The target was the ligase-associated DNA damage response endonuclease PdeM from Verrucomicrobiota.

Target sequence: MEIFLGPTKVELLPGRAAFLTASKSLIVADLHLGKAATFRARGLAVPEGSNASDLSRLKTIANLKKPKQIVIAGDLFHSADGLSSSTIELFQKWLQMLELPVILTEGNHDRRSWFSRYRFPIDVTPQLKLDGLIVTHDPDDLPVSEYGIAGHLHPGIRIKESARQSLRITGFMVRDSKHLILPAFSQFTGTSPLKMSKEDQFFTEINGVISEIPSELTQT

Starting minibinder sequence: GPMTFIQYFLRILELDATGKVDAKELFALLFELHKAPHANDGSDRGRRAEAAARKRLNDSIARQLQ

In silico complex, binder last:
Amino acid sequence: MEIFLGPTKVELLPGRAAFLTASKSLIVADLHLGKAATFRARGLAVPEGSNASDLSRLKTIANLKKPKQIVIAGDLFHSADGLSSSTIELFQKWLQMLELPVILTEGNHDRRSWFSRYRFPIDVTPQLKLDGLIVTHDPDDLPVSEYGIAGHLHPGIRIKESARQSLRITGFMVRDSKHLILPAFSQFTGTSPLKMSKEDQFFTEINGVISEIPSELTQT
Amino acid sequence: GPMTFIQYFLRILELDATGKVDAKELFALLFELHKAPHANDGSDRGRRAEAAARKRLNDSIARQLQ
Repeated sequence: MEIFLGPTKVELLPGRAAFLTASKSLIVADLHLGKAATFRARGLAVPEGSNASDLSRLKTIANLKKPKQIVIAGDLFHSADGLSSSTIELFQKWLQMLELPVILTEGNHDRRSWFSRYRFPIDVTPQLKLDGLIVTHDPDDLPVSEYGIAGHLHPGIRIKESARQSLRITGFMVRDSKHLILPAFSQFTGTSPLKMSKEDQFFTEINGVISEIPSELTQT
Repeated sequence: GPMTFIQYFLRILELDATGKVDAKELFALLFELHKAPHANDGSDRGRRAEAAARKRLNDSIARQLQ
């Protein structure tokens, strides 16, 4: 599905990614590598191979779109707990097979964090300008007057049947016709139901197709 | 029993993926059904309003899938 952020065309892709056609940039957010391993170490039943599945899925999208680069809009790794040797080795191997530039947009705290110590062959910056858009991790870092893309919020909506029965739907949110907020790329990340104004847009995927949900149905 | 709001919502998304329906129209009709008084309000007027909204939605789905 194609949308416009000001003069900039953005393609919303099945698989929780966006594509900027002018720069040929594939943009995802919130991979949270190592989250499953952290939860398993705490005794939670989480499927094995979740990191490999998400990375394989991202490479499949890249093979289809043939981007010049991949931008990760923050939260590449879950936490310090997510930096097991197996997670690091998996990501290093994935970067080798990918053979594309990877740029991570992270806040200043994350640049001083543990992940920089492992010297991954990726670029890390607090923000990036692509096709007239500002790309950050946190939507609060997007200038109010600029068009932009961020992650962090894990946008979703709740469709209520009753007080005890509801459906949570993950998707892309456009705020103020300016700021695209990406869904978390990781399949094992929860969604936060976000309050939407009348002028906000929400897009979800079902069966490989992106559909816009009318704002009337997103008003709980 | 009759389809729930969530069941209609998911069905319209599936139909949109086929390209055979006007999903904007179907969602608008679903919103009208969602606003209609439920049968549990006990009024005959409420039950008739809900039934009419449901019929409009079901009829639109049937017409668009012909």

All structures and effects on binding were predicted from computer models of the interface, not measured.

Trial 1 introduced F5→Y and F9→M into the starting binder, the initial template, and the modelled interface deteriorated. Both phenylalanines, in the binder's first helix, had rested against target I159 and L217, with F9 also reaching I169 and I213. The variant could not be placed reliably on the target. A poorer fit to this hydrophobic surface was plausible, but neither replacement could be singled out.

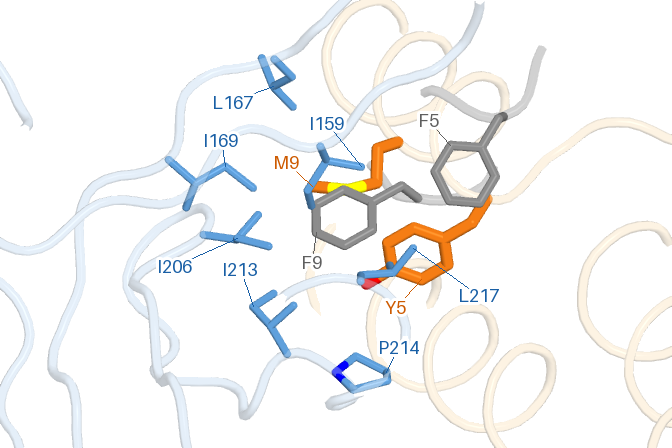
Binder F5→Y and F9→M near target I159, I169, I213 and L217, with old side chains in gray, new ones in orange and target residues in blue. In every panel, a dashed line is a polar contact in that particular model; the text counts only contacts that most of the models share.

Trial 2 combined F5→I with D16→A, and the modelled interface improved. Binder I5 kept the backbone hydrogen bond to target E161 and lay against that residue instead of I159 and L217. Further along the helix, A16 gave up the aspartate's hydrogen bond to target S211, and binder F9 lost target L217. These changes, mostly losses, did not explain the gain. Both replacements entered the template.

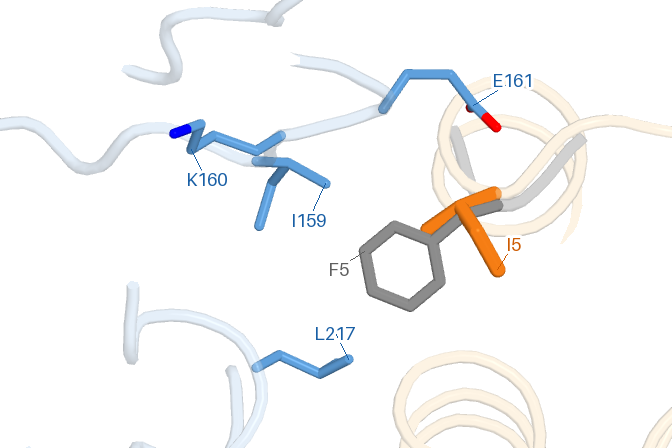
Binder F5→I beside target I159, E161 and L217.

With I6→L and F31→N in trial 3, the modelled interface deteriorated. Binder L6 exchanged contact with target L167 for I159, while binder T4 lost its hydrogen bond to target E161. In the second helix, N31 touched target L217 but no longer E216. Either the altered shape at position 6 or a polar amide beside a leucine could have been responsible.

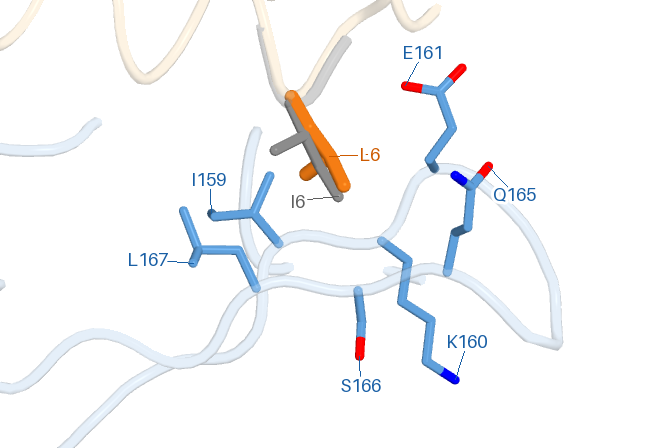
Binder I6→L among target I159, E161, S166 and L167.

Trial 4 paired F9→V with F27→M, and the modelled interface deteriorated sharply. Binder F9 had contacted target I159, L167, I169 and I213, while F27 had covered target I213, P214 and L217. No dependable binding arrangement emerged for the variant, perhaps because shrinking a side chain on each helix left too much of this nonpolar patch unfilled.

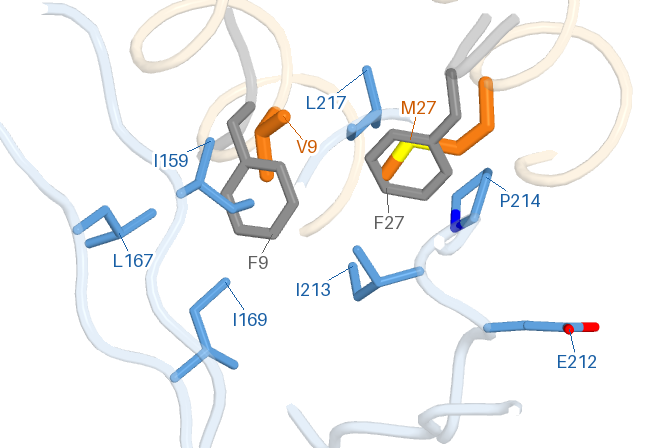
Binder F9→V and F27→M with target I159, I169, I213, P214 and L217.

In trial 5, F27→V and H34→W produced a large deterioration of the modelled interface. Binder H34 had only grazed target K160, whereas the F27 ring had lain across target I213, P214 and L217. The variant's placement was uncertain, so the effect of removing that ring could not be separated from that of adding a bulky tryptophan.

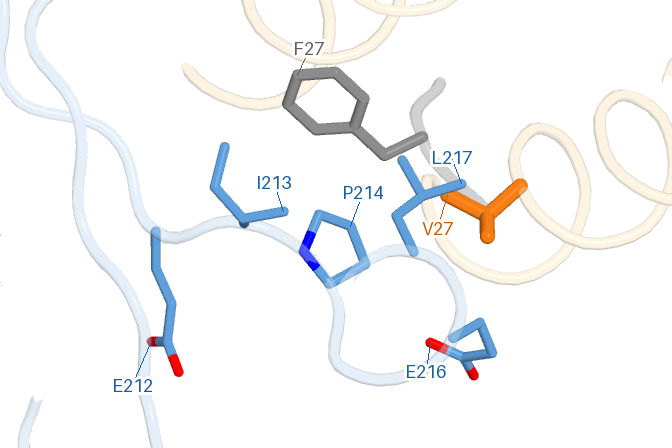
Binder F27→V near target I213, P214 and L217.

Trial 6, T4→N alone, left the modelled interface essentially unchanged. In the loop before the binder's first helix, asparagine still touched target E161, but the hydrogen bonds to E161 from T4 and from the backbone of binder I6 disappeared. These bonds apparently added little, possibly because water could substitute for them. The template kept T4.

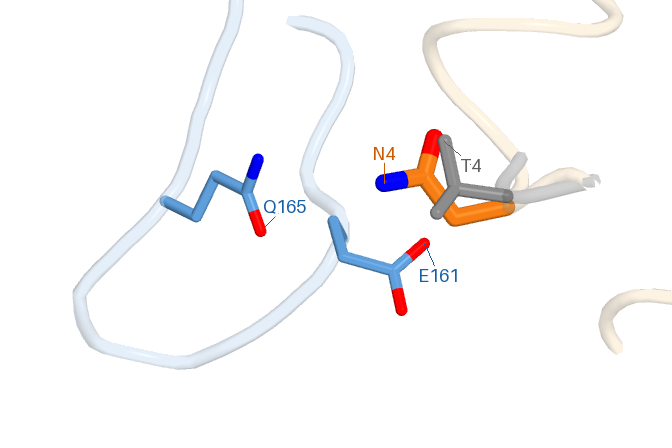
Binder T4→N beside target E161 and Q165.

When trial 7 made the single replacement F27→I, the modelled interface deteriorated severely. Without the ring against target I213, P214 and L217, the binder had no convincing position in the complex. Isoleucine is also strongly hydrophobic, so the result suggested that this site depended on phenylalanine's reach or flat shape. Loss of the ring might likewise have sufficed to explain trials 4 and 5.

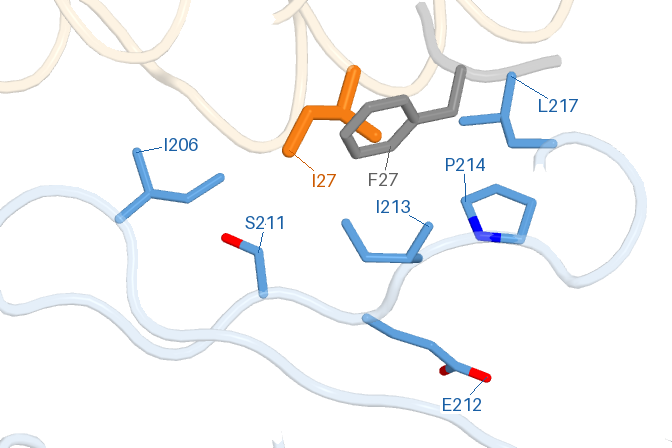
Binder F27→I with target I206, I213, P214 and L217.

Trial 8 brought together I6→K and H34→Q, and the modelled interface deteriorated. Binder K6 retained target L167 and the backbone hydrogen bond to E161, but no longer nestled against E161 and S166. Binder T4 also lost its hydrogen bond to target E161. A new hydrogen bond from Q34 to the target K160 backbone and renewed contact between binder F9 and target L217 evidently did not compensate.

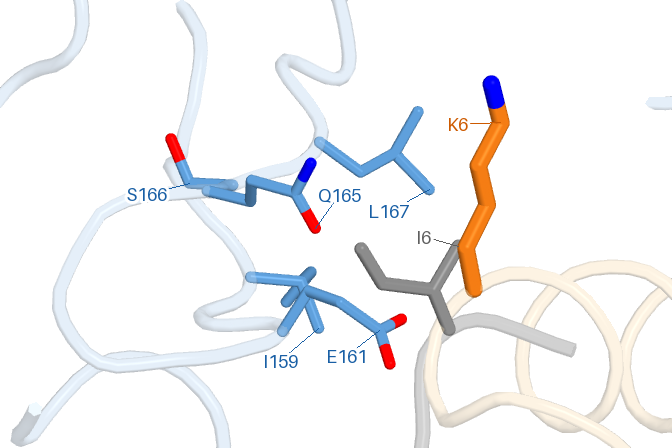
Binder I6→K near target E161, S166 and L167.

After F31→V in trial 9, the modelled interface improved greatly. Valine retained target E216 and L217 and added P214. Binder F9 and H34 both gained contact with target L217, although binder F27 lost it, and H34 formed a hydrogen bond to the target Q219 backbone. The smaller side chain may have let the second helix settle more snugly along this stretch. V31 joined the template.

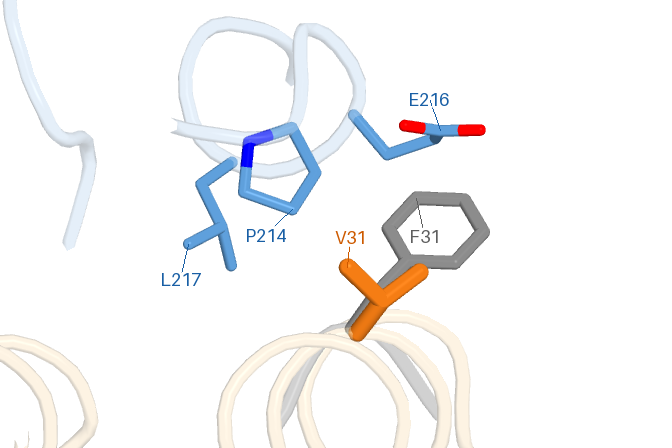
Binder F31→V against target P214, E216 and L217.

Trial 10 tested L30→A, and the modelled interface deteriorated markedly. The leucine, in the binder's second helix, had pressed against target L217, which alanine scarcely reached. Binder I5 and F27 picked up contacts with L217, but these seemed a poor substitute for the hydrophobic cover that leucine had provided.

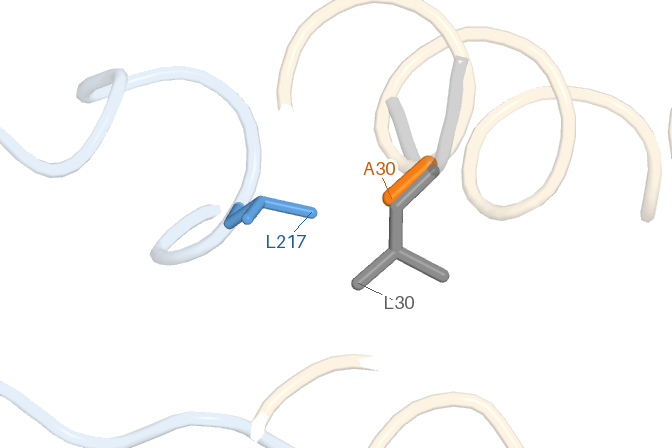
Binder L30→A beside target L217.

The replacements L13→V and F27→Y in trial 11 caused the modelled interface to deteriorate steeply. The shorter V13, in the binder's first helix, kept target I206 but lost T204. Y27 preserved contact with target I213 and P214 and added S211, while binder F9 lost target L217. Reduced reach at position 13 and a poorly accommodated hydroxyl at position 27 were both possible causes.

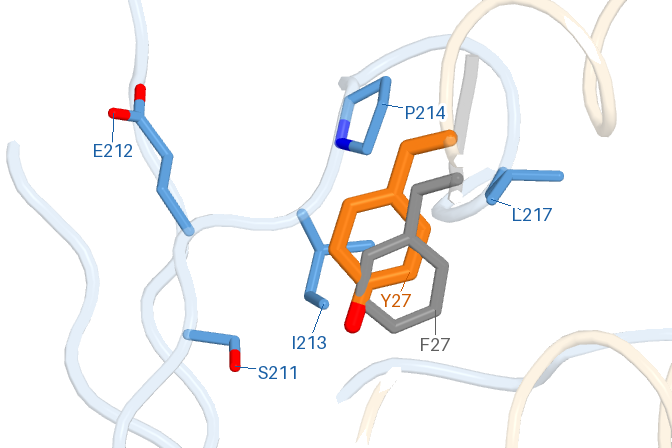
Binder F27→Y near target S211, I213 and P214.

In trial 12, V31→M on its own made the modelled interface deteriorate greatly. Like the earlier phenylalanine, methionine touched target E216 and L217 but missed P214. Binder H34 traded target L217 and the Q219 hydrogen bond for contact with T220, binder K35 lost target E216, and binder F27 regained target L217. This near reversal of trial 9 supported the inference that position 31 suited a compact side chain.

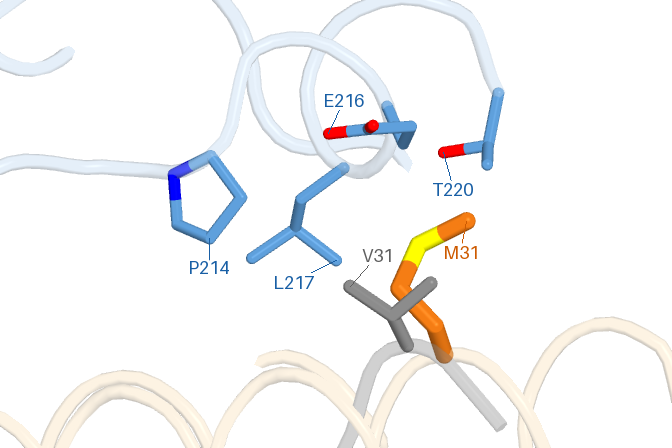
Binder V31→M with target P214, E216, L217 and T220.

Trial 13 introduced I6→H and L30→M, and the modelled interface deteriorated sharply. Binder H6 kept the isoleucine's contacts, added target I159 and Q165, and formed hydrogen bonds to the backbone of target I159 and E161. M30 still met target L217, but binder H34 lost its bond to target Q219. The contacts did not readily explain so large a decline, and a richer network was no guarantee of better predicted binding.

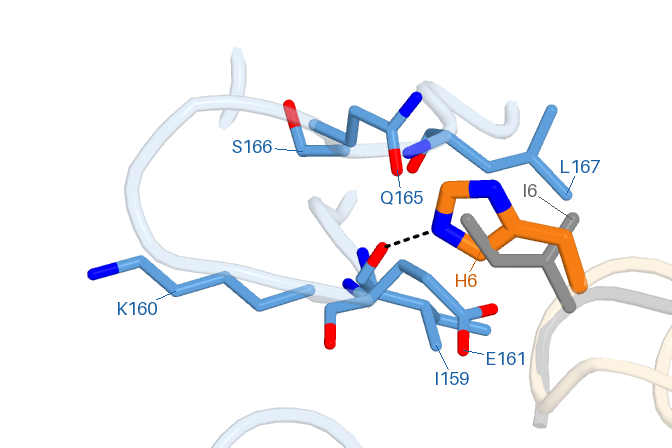
Binder I6→H among target I159, E161, Q165, S166 and L167.

With I5→W and A16→I, trial 14 showed a large deterioration in the modelled interface. Binder W5 reached target I159 and L217, as the original phenylalanine had, while I16 merely brushed target S211. Binder F9 lost target L167, V31 lost target P214, and H34 lost its hydrogen bond to target Q219. The bulky indole may have disturbed the seating of both helices, though its effect was not isolated.

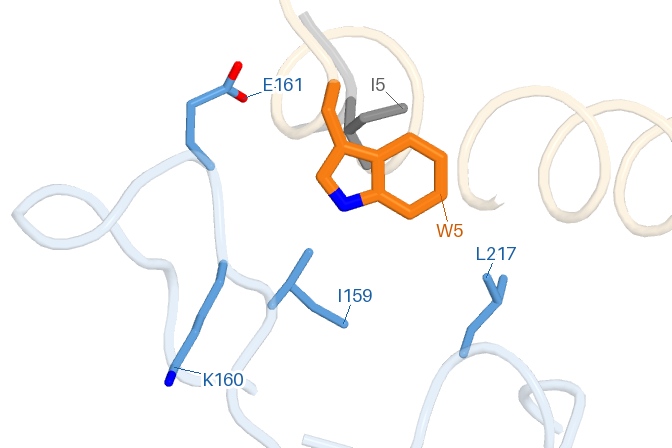
Binder I5→W beside target I159, E161 and L217.

Trial 15 combined T4→N with F9→W, and the modelled interface deteriorated severely. Binder W9 gained target I157 but lost L167, and binder L13 parted from target T204. Hydrogen bonds to target E161 disappeared as in trial 6, along with the bond from binder H34 to target Q219. Because T4→N alone had been neutral on an earlier template, an oversized tryptophan was the likelier cause.

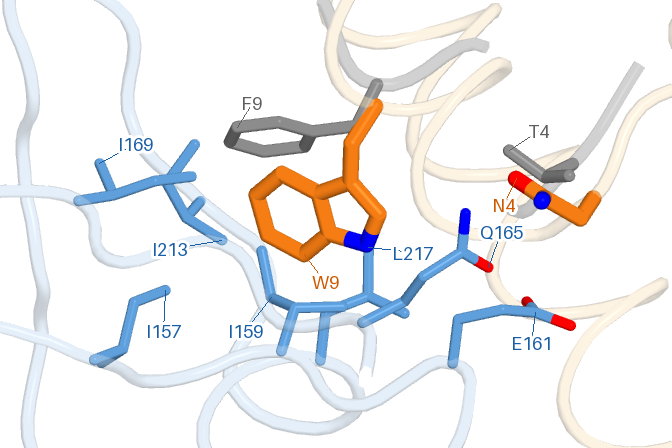
Binder F9→W and T4→N with target I157, I159, E161, I169 and L217.

Following I5→Q in trial 16, the modelled interface deteriorated markedly. Isoleucine had lain against target E161 and bonded to it through the backbone, whereas glutamine made no persistent target contact. The binder shifted, losing the T4 hydrogen bond to target E161 and the contacts of F9 with target L217 and L13 with target T204. A nonpolar residue here therefore seemed to help position the first helix.

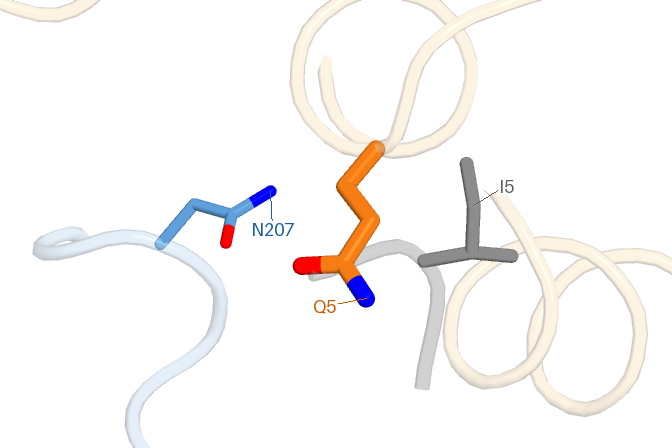
Binder I5→Q with target N207, the old binder superimposed on the new pose.

Trial 17 made the replacements V31→T and K35→R, and the modelled interface deteriorated. Binder T31 kept target E216 but lost P214 and L217, and the hydrogen bond from binder H34 to target Q219 disappeared. R35 touched target E216 as lysine had. Threonine resembles valine in shape, so its hydroxyl may have suited the nonpolar site poorly, although a contribution from arginine could not be excluded.

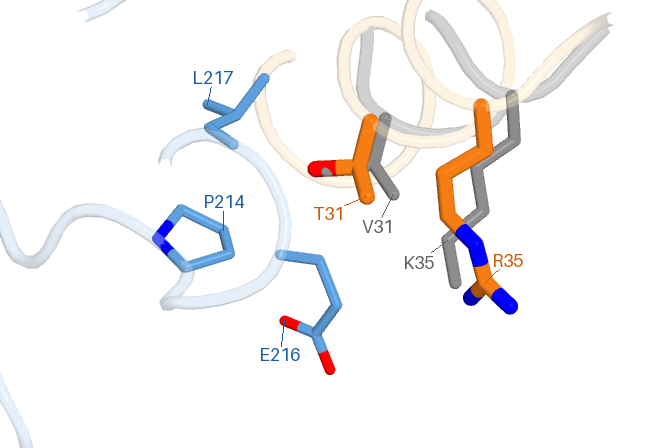
Binder V31→T and K35→R near target P214, E216 and L217.

In trial 18, F9→I and P37→K improved the modelled interface. Binder I9 kept target I159 and L217 but gave up L167, I169 and I213. P37 had made no lasting target contact, whereas K37 formed a salt bridge with target E161. Binder F27 exchanged target I213 for L217, T4 lost its hydrogen bond to target E161, and K35 lost target E216. The charge pair, or removal of a proline from the second helix, may have outweighed the losses, but neither replacement was tested alone. Both were carried forward.

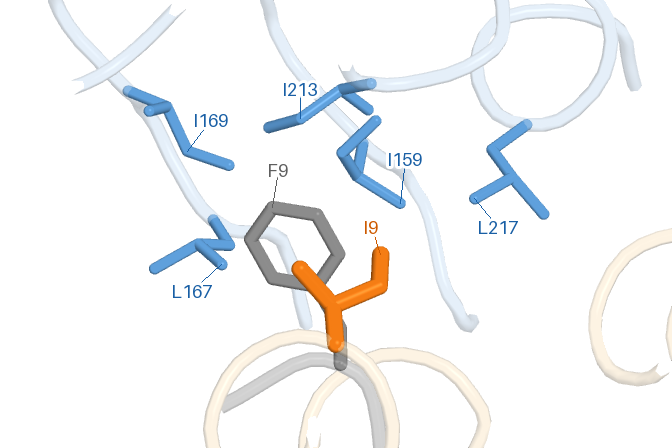
Binder F9→I among target I159, L167, I169, I213 and L217.

The best design overall was that of trial 18, carrying F5→I, F9→I, D16→A, F31→V and P37→K. Its interface was modelled with confidence and was greatly improved over that of the starting binder.

Final sequence: GPMTIIQYILRILELAATGKVDAKELFALLVELHKAKHANDGSDRGRRAEAAARKRLNDSIARQLQ

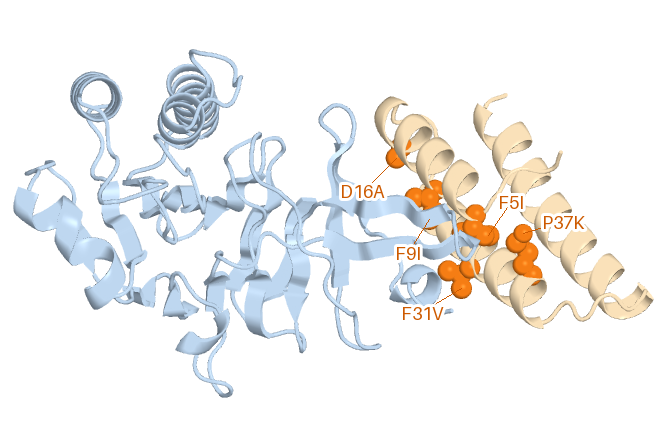
The final complex, with the target in pale blue, the binder in pale orange and side chains that differ from the start as orange spheres.

Taken together, the predictions favored a binder that covered the target's hydrophobic strand residues and the region around P214 and L217 with nonpolar side chains of closely matched size. On the first helix, binder I5 and I6 lay against target E161 and bonded to it through their backbones, I6 and L10 covered target L167, and I9 spanned target I159 and L217. Binder L13 met target T204 and I206, and A17 met target V209.

On the second helix, single replacements gave clear support to phenylalanine at position 27, a leucine-sized side chain at 30 and a compact valine at 31, all gathered around target L217. The favored design supplemented these with a hydrogen bond from H34 to the target Q219 backbone and a salt bridge from K37 to target E161, while the hydrogen bonds from binder positions 4 and 16 appeared dispensable.

The predictions argued most directly against glutamine at binder position 5, isoleucine at 27, alanine at 30 and long or bulky residues at 31. Paired replacements also cautioned, less conclusively, against tryptophan at 5 or 9, departures from isoleucine at 6, a shorter residue at 13 and polar residues at 31. Side chains that let both helices sit well on the target were favored over those that only added local contacts.